# A minibinder against a VOC domain-containing protein

Target, a VOC domain-containing protein (possibly a single domain of it): MAVRPAVHLAIPVDDLSAARRFYGGVLGLDEGRSTDHWIDWNLHGHQLVTHLAADRGSRQLSEVDGHPVPIPHFGLLLPVEQFHALADRLRAAGTDFVLPPYRRYPGQPAEQWTMFFHDPAGNALEFKAFLDQSQVFAR

Starting binder: RRRPKRRGKMELVKIGDYWWVKVQAGELSAYQFLGPLPEKLSPEVEEQLRKIKEFAEAGIDLGDEEDFEELRAMMREAKAIAQR

A model of the two together, with the target as the first chain:
């Protein structure tokens, strides 16, 4: 089987149990291996690692569609059905939304859903869903 | 070459209001979310946990991809059974 490239992303957290509740419990990700200092997560085939650390990440903001959003942020482009299923889980869990799910460019080719939220350690996530997948890299 | 296998240890771990099954061997662990569990586990859940325990205790190298993937498959099945 040929190896395909996957993203490797490490982020700081201050409580591995809280990370496990959020990434495993709320987001529903499968764990990979873990130690007392880090946890590997299967982020839909990409490797996300939550590292126990004292320092927090950046708290800078940037503007997206007239809304201030945190940078850096990470996440996935999801099929629309999976986006809404995740949004439902996040609402049920009382998630700290920066921007609750909303639809950009309604009725246009680039129509998309997006949402921004924090994990328990304050890391910023964005999940997005294009209604037409051909628009992800459209010019 | 594969590393020597170690006798693994399985345990149920409560984090917040929910349960995980954990297997540890050496410095490495693997956890699987199970969700809320009743005080008395169903026979099907108990059977699947017993299979995981036996697999771990028979010797496992969590750093080996074949061992890890087999364990993960058993753990995902435990989640599926627990959430019925």
């Amino acid at each position: 089987m040929a190896v395909r490239p996957a993203v490797h992303l490490a982020i700081p957290v201050d409580d591995l149990s809280a990370a496990r509740r959020f990434y495993g419990g709320v987001l529903g990700l499968d764990e990979g291996r873990s130690t007392d200092h880090w946890i590997d997560w299967n982020l839909h085939g990409h490797q996300l690692v939550t590292h126990l650390a004292a320092d927090r990440g950046s708290r800078q903001l940037s503007e997206v569609d007239g809304h201030p959003v945190p940078i850096p942020h990470f996440g996935l482009l999801l099929p629309v059905e999976q986006f809404h299923a995740l949004a439902d889980r996040l609402r049920a869990a009382g998630t700290d939304f920066v921007l609750p799910p909303y639809r950009r460019y309604p009725g246009q080719p680039a129509e998309q859903w997006t949402m921004f939220f924090h994990d328990p350690a304050g890391n910023a996530l964005e999940f997005k869903a294009f209604l037409d997948q051909s628009q992800v890299f459209a010019r | 070459r594969r590393r020597p296998k170690r006798r693994g240890k399985m345990e149920l771990v409560k984090i917040g209001d929910y349960w995980w099954v954990k297997v540890q061997a050496g410095e490495l662990s693997a956890y699987q979310f199970l969700g809320p569990l009743p005080e008395k586990l169903s026979p099907e859940v108990e059977e699947q946990l017993r299979k995981i325990k036996e697999f771990a205790e028979a010797g496992i190298d969590l750093g080996d991809e074949e061992d890890f993937e087999e364990l993960r498959a058993m753990m995902r099945e435990a989640k599926a059974i627990a959430q019925r």

Every structure and binding effect described here was predicted by computation, not measured.

## The third strand

The first candidate carried F33V in the binder's third strand, where F33 had rested on G25 of a target helix. Computationally, it bound less favorably than the starting design, which served as the baseline. V33 only grazed target G24, and binder R72 and R76 lost their salt bridges to target D30. Glycine leaves a helix backbone exposed, and valine was probably too short to cover it as the ring had.

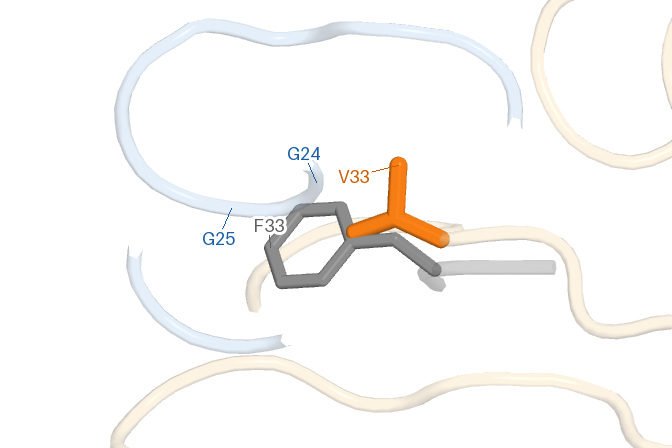
F33V beside target G24 and G25, with the old side chain gray, the new one orange and target residues blue. Only one of the repeated predictions is pictured each time, with dashes for its possible hydrogen bonds; the description keeps to bonds found in a majority of the models.

The next candidate combined S29A/Q32K. Binder S29 had hydrogen-bonded through its backbone to target S34, while Q32 had brushed target D30. The prediction was that, if tested, it should come out behind the baseline. A29 kept the backbone bonds and K32 formed a salt bridge with target D30, but binder R76 lost its own bridge there and binder L28 left target R33. The lysine may merely have displaced an existing partner.

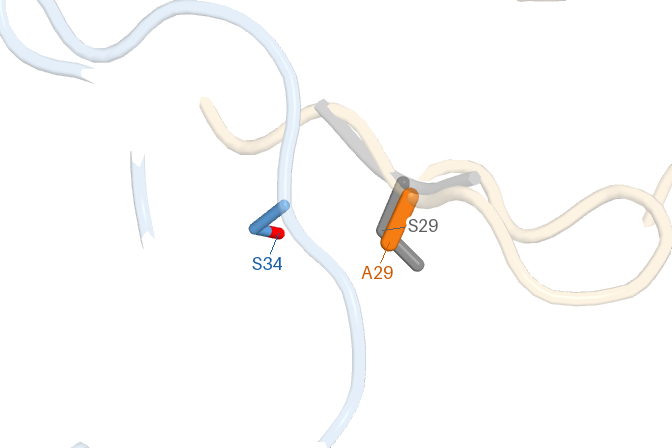
The S29A swap beside target S34.

Y31T replaced a binder ring that had lain against target R20 and E31. With this swap, the binder was expected to bind far less avidly. No reliable pose emerged, suggesting that a small, branched side chain could not span the target's helix and neighboring loop.

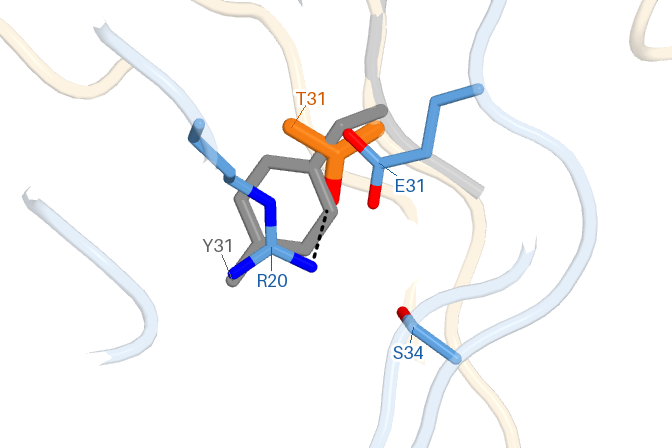
Y31T with target R20, E31 and S34.

Y31K put a long, positive side chain in place of the same ring. Predicted affinity worsened sharply, and the binder's placement was again uncertain. Lysine could in principle pair with target E31, but it lacks a flat face and may have been repelled by target R20.

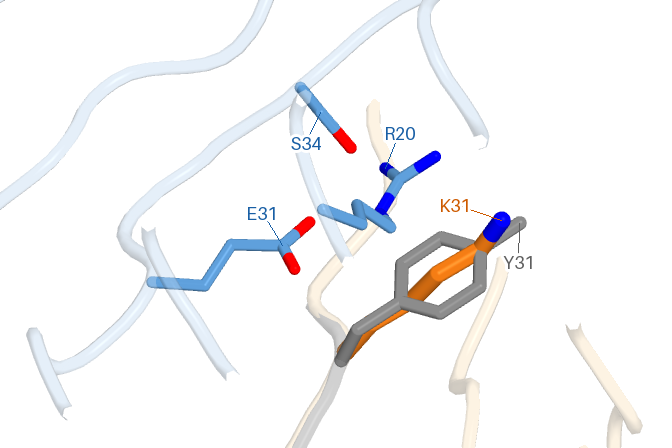
Y31K with target R20, E31 and S34.

L28G removed the binder side chain that had leaned on target R33. In this variant, the modelled hold on the target was much weaker, with no dependable pose. Glycine probably both sacrificed packing and loosened the strand.

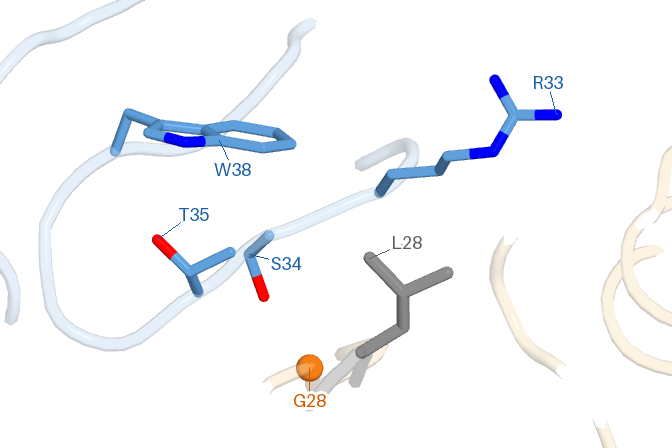
L28G near target R33, S34, T35 and W38.

## The second helix and its neighbors

Q32R/F68Q altered the binder's glancing strand contact with target D30, together with a second-helix ring that had covered target G32 and R33. In the calculations, this candidate compared very unfavorably with the baseline. It could not be placed with confidence. Loss of the aromatic cover was a plausible cause, although neither swap was isolated.

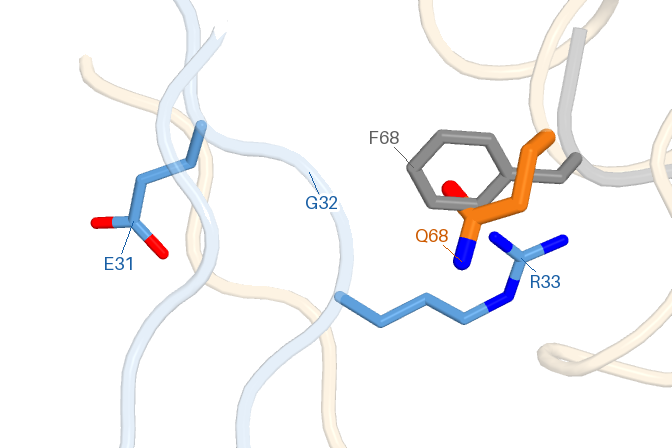
F68Q, laid onto the earlier design's pose, with target E31, G32 and R33.

E65Y exchanged the helix glutamate that had formed a salt bridge with target R33. In a test, this binder would be expected to fall far behind the baseline. No convincing complex was found, which suggested that a bulky neutral ring could not substitute for the charge pair.

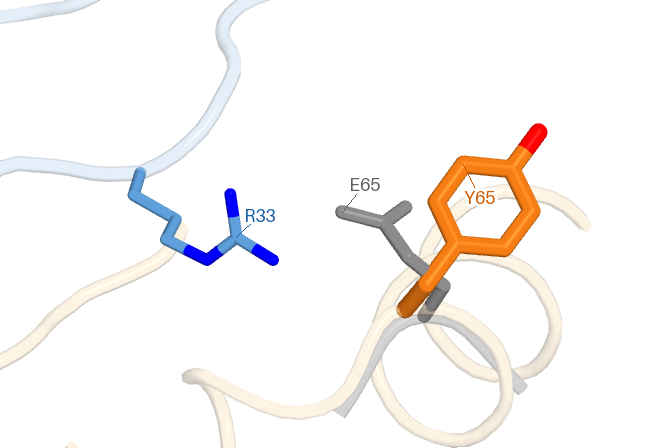
E65Y beside target R33.

L62K/F68N changed a binder loop residue whose backbone had bonded to target R33, along with the ring over target G32 and R33. With both swaps, the binder was predicted to bind much less avidly, and its position was unresolved. Making two hydrophobic side chains polar may have disturbed packing around target R33 or within the binder itself.

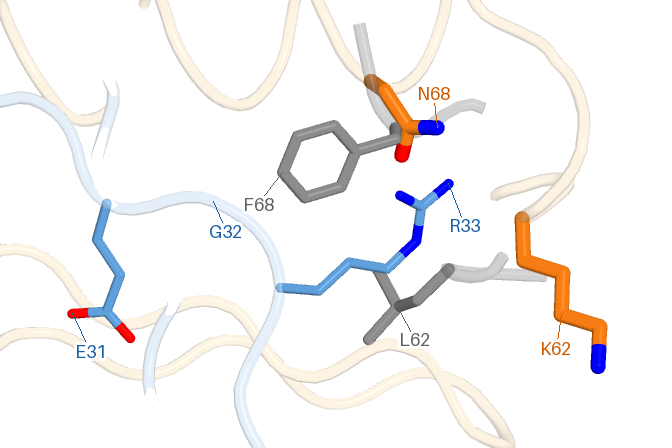
L62K/F68N with target E31, G32 and R33.

## The sheet and its aromatic side chains

S29E/Y31F changed the binder's backbone partner for target S34 and removed the hydroxyl from its ring against target R20 and E31. Computed affinity worsened. Both positions kept their contacts, which therefore did not explain the decline, and either swap could have been responsible.

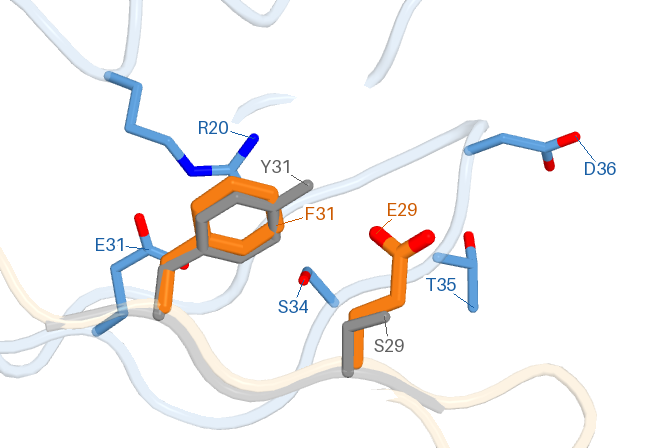
S29E/Y31F with target R20, E31, S34, T35 and D36.

E27D/S29G shortened a binder loop residue that had skimmed target S34 and T35, and stripped the side chain from the serine paired with target S34. The variant's predicted hold was far weaker, and no trustworthy pose remained. Glycine's flexibility may have undermined strand pairing, though a contribution from D27 could not be excluded.

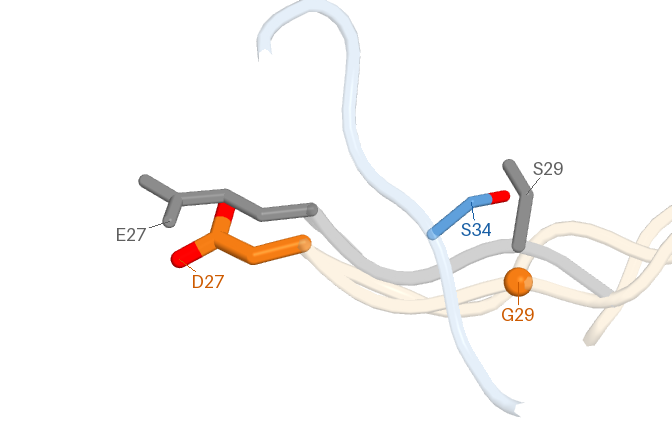
E27D/S29G, laid onto the earlier design's pose, beside target S34.

W20Q/E65Q replaced the binder's second-strand tryptophan, which had lain on target R20 and R21, and neutralized the partner of target R33. Computationally, this candidate bound less favorably than the baseline. Its docking was uncertain, and the cost could have come from lost aromatic packing, the lost charge or both.

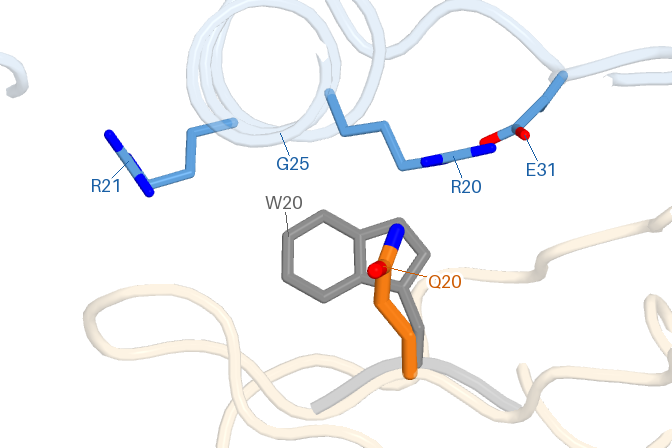
W20Q with target R20, R21, G25 and E31.

S29A/Y31W put alanine at the binder position paired with target S34 and enlarged the ring against target R20 and E31. If tested, it was predicted to come out ahead, and it became the new baseline. Both positions retained their partners, although binder R76 lost its salt bridge to target D30. The broader indole may have covered the target's two long side chains more fully, but this candidate alone could not separate the swaps.

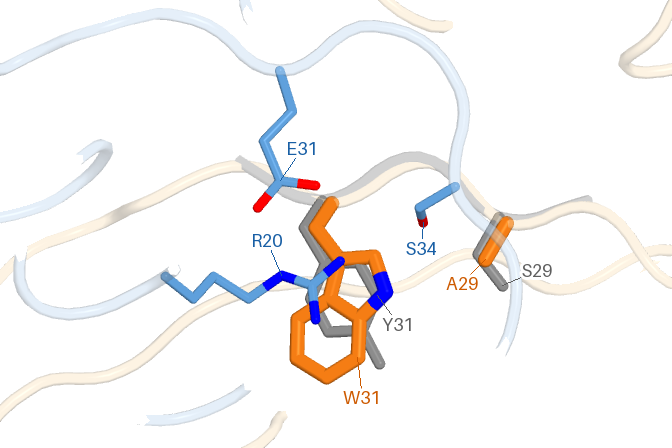
S29A/Y31W with target R20, E31 and S34.

W31H then exchanged that indole against target R20 and E31 for a smaller, more polar ring. With histidine, the binder was expected to bind far less avidly than the new baseline. H31 still touched both residues and even hydrogen-bonded to them. Broad aromatic surface apparently mattered more here than polar bonds, which must compete with water.

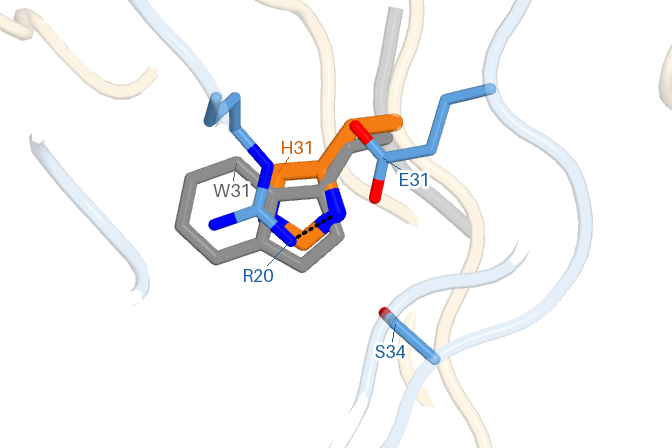
W31H with target R20, E31 and S34.

## The first and third strands

I15N changed a first-strand isoleucine that had sat against target S17, R20 and R21. Predicted affinity improved, and the swap joined S29A/Y31W in the baseline. N15 stayed against target S17 and R21, adding hydrogen bonds to the backbone of the former and to the latter residue. An amide probably suited this polar stretch of helix better than a hydrocarbon did.

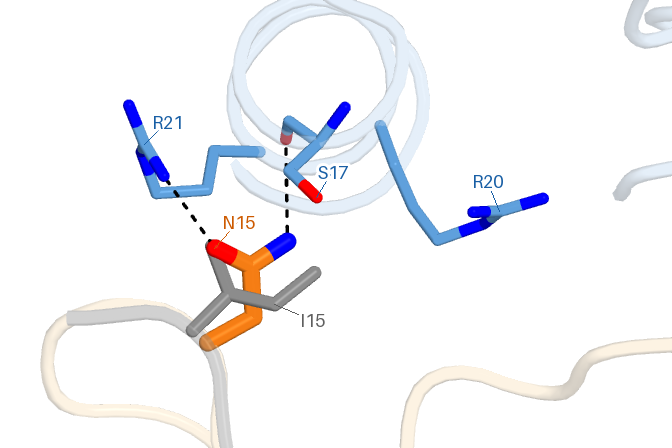
I15N with target S17, R20 and R21.

A30S added a hydroxyl to a third-strand alanine that had scarcely reached target G32. The variant's modelled hold was stronger, and this swap too was carried forward. S30 hydrogen-bonded to the backbone of target G32, binder W31 gained a backbone hydrogen bond to target E31, and binder W20 traded target R21 for G24. The small polar group seemed to seat the strand more closely.

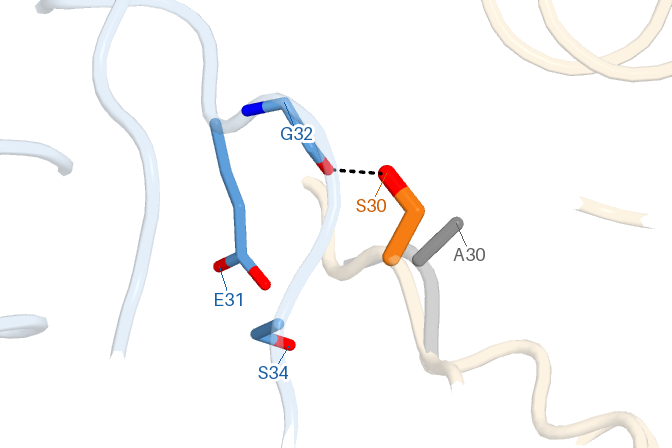
A30S with target E31, G32 and S34.

F33D placed a carboxylate where the binder's ring had covered target G25. By computation, it bound far less favorably than the baseline, with no credible pose. Like valine, aspartate probably lacked the necessary reach and flat surface, and its charge would be costly to bury.

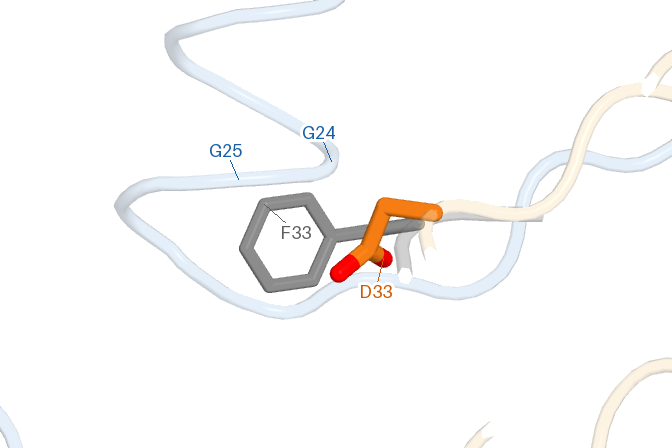
F33D, laid onto the earlier design's pose, with target G24 and G25.

A29S restored the original serine where the binder's backbone paired with target S34. In a test, it would be expected to finish about level with the baseline, which kept A29. The backbone bonds were unchanged. The near equivalence of these small residues suggested that Y31W had supplied the earlier gain from S29A/Y31W, and Q32K the loss from S29A/Q32K.

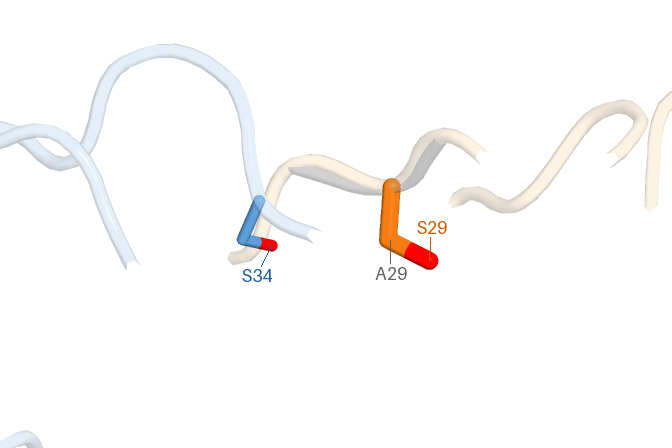
A29S beside target S34.

## The loop glycines and the sheet

G16L/A29L enlarged a binder loop glycine that had grazed target R21, as well as the alanine paired with target S34. With both leucines, the binder was predicted to bind much less avidly and had no well-defined placement. L29 may have crowded the strand pairing, or the loop may have needed glycine's backbone freedom.

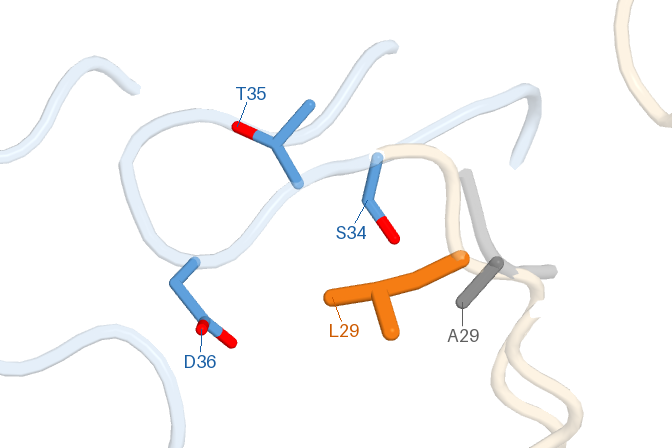
A29L with target S34, T35 and D36.

W20F/G63P shrank the binder ring lying on target R20 and G24 and stiffened a loop position that had lightly touched target R33. The computed hold of this variant was far weaker. F20 retained only target R20, P63 made no lasting contact, and binder E65 lost its salt bridge to target R33, although binder Y18 now met target R21. Reduced helix coverage and a distorted loop were both plausible causes.

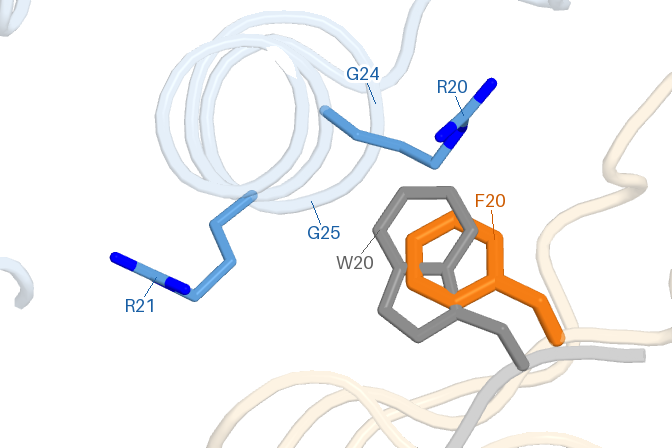
W20F with target R20, R21, G24 and G25.

## The interface as a whole

The best design carried I15N/S29A/A30S/Y31W. It was predicted to bind far better than the starting binder, with a confidently modelled interface.

Final binder: RRRPKRRGKMELVKNGDYWWVKVQAGELASWQFLGPLPEKLSPEVEEQLRKIKEFAEAGIDLGDEEDFEELRAMMREAKAIAQR

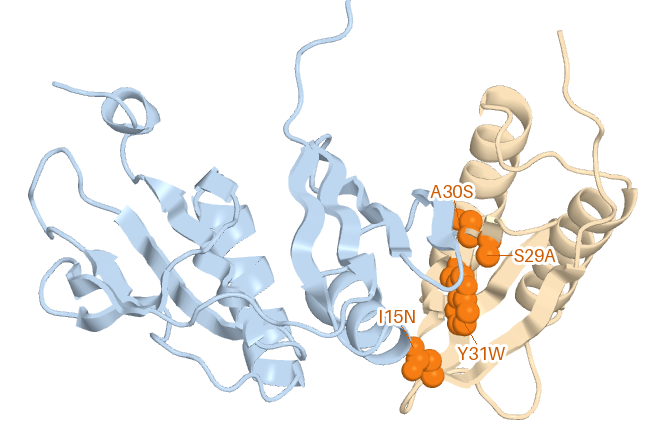
The final complex, with the target pale blue, the binder pale orange and side chains that differ from the start as orange spheres.

The predictions favored a binder strand laid along target E31 to S34. That strand did best with leucine at 28, which finally rested on target W38, alanine or serine at 29 for backbone pairing with target S34, and serine at 30 to reach the backbone of target G32. Broad aromatic side chains suited the target's exposed glycines and long charged residues: binder W31 on target R20 and E31, W20 on target R20 and G24, F33 on target G25, and F68 on target G32 and R33. Polar contacts completed the site, with binder N15 bonding to target S17 and R21, binder E65 and the L62 backbone engaging target R33, and binder R72 and R76 pairing with target D30.

The predictions disfavored small or strongly polar replacements at binder positions 31 and 33, glycine at 28, and loss of the acid at 65. On the less certain evidence of paired swaps, they also argued against glycine or larger residues at 29, a positive charge at 32, smaller side chains at 20 and 68, and replacing the loop glycines at 16 and 63.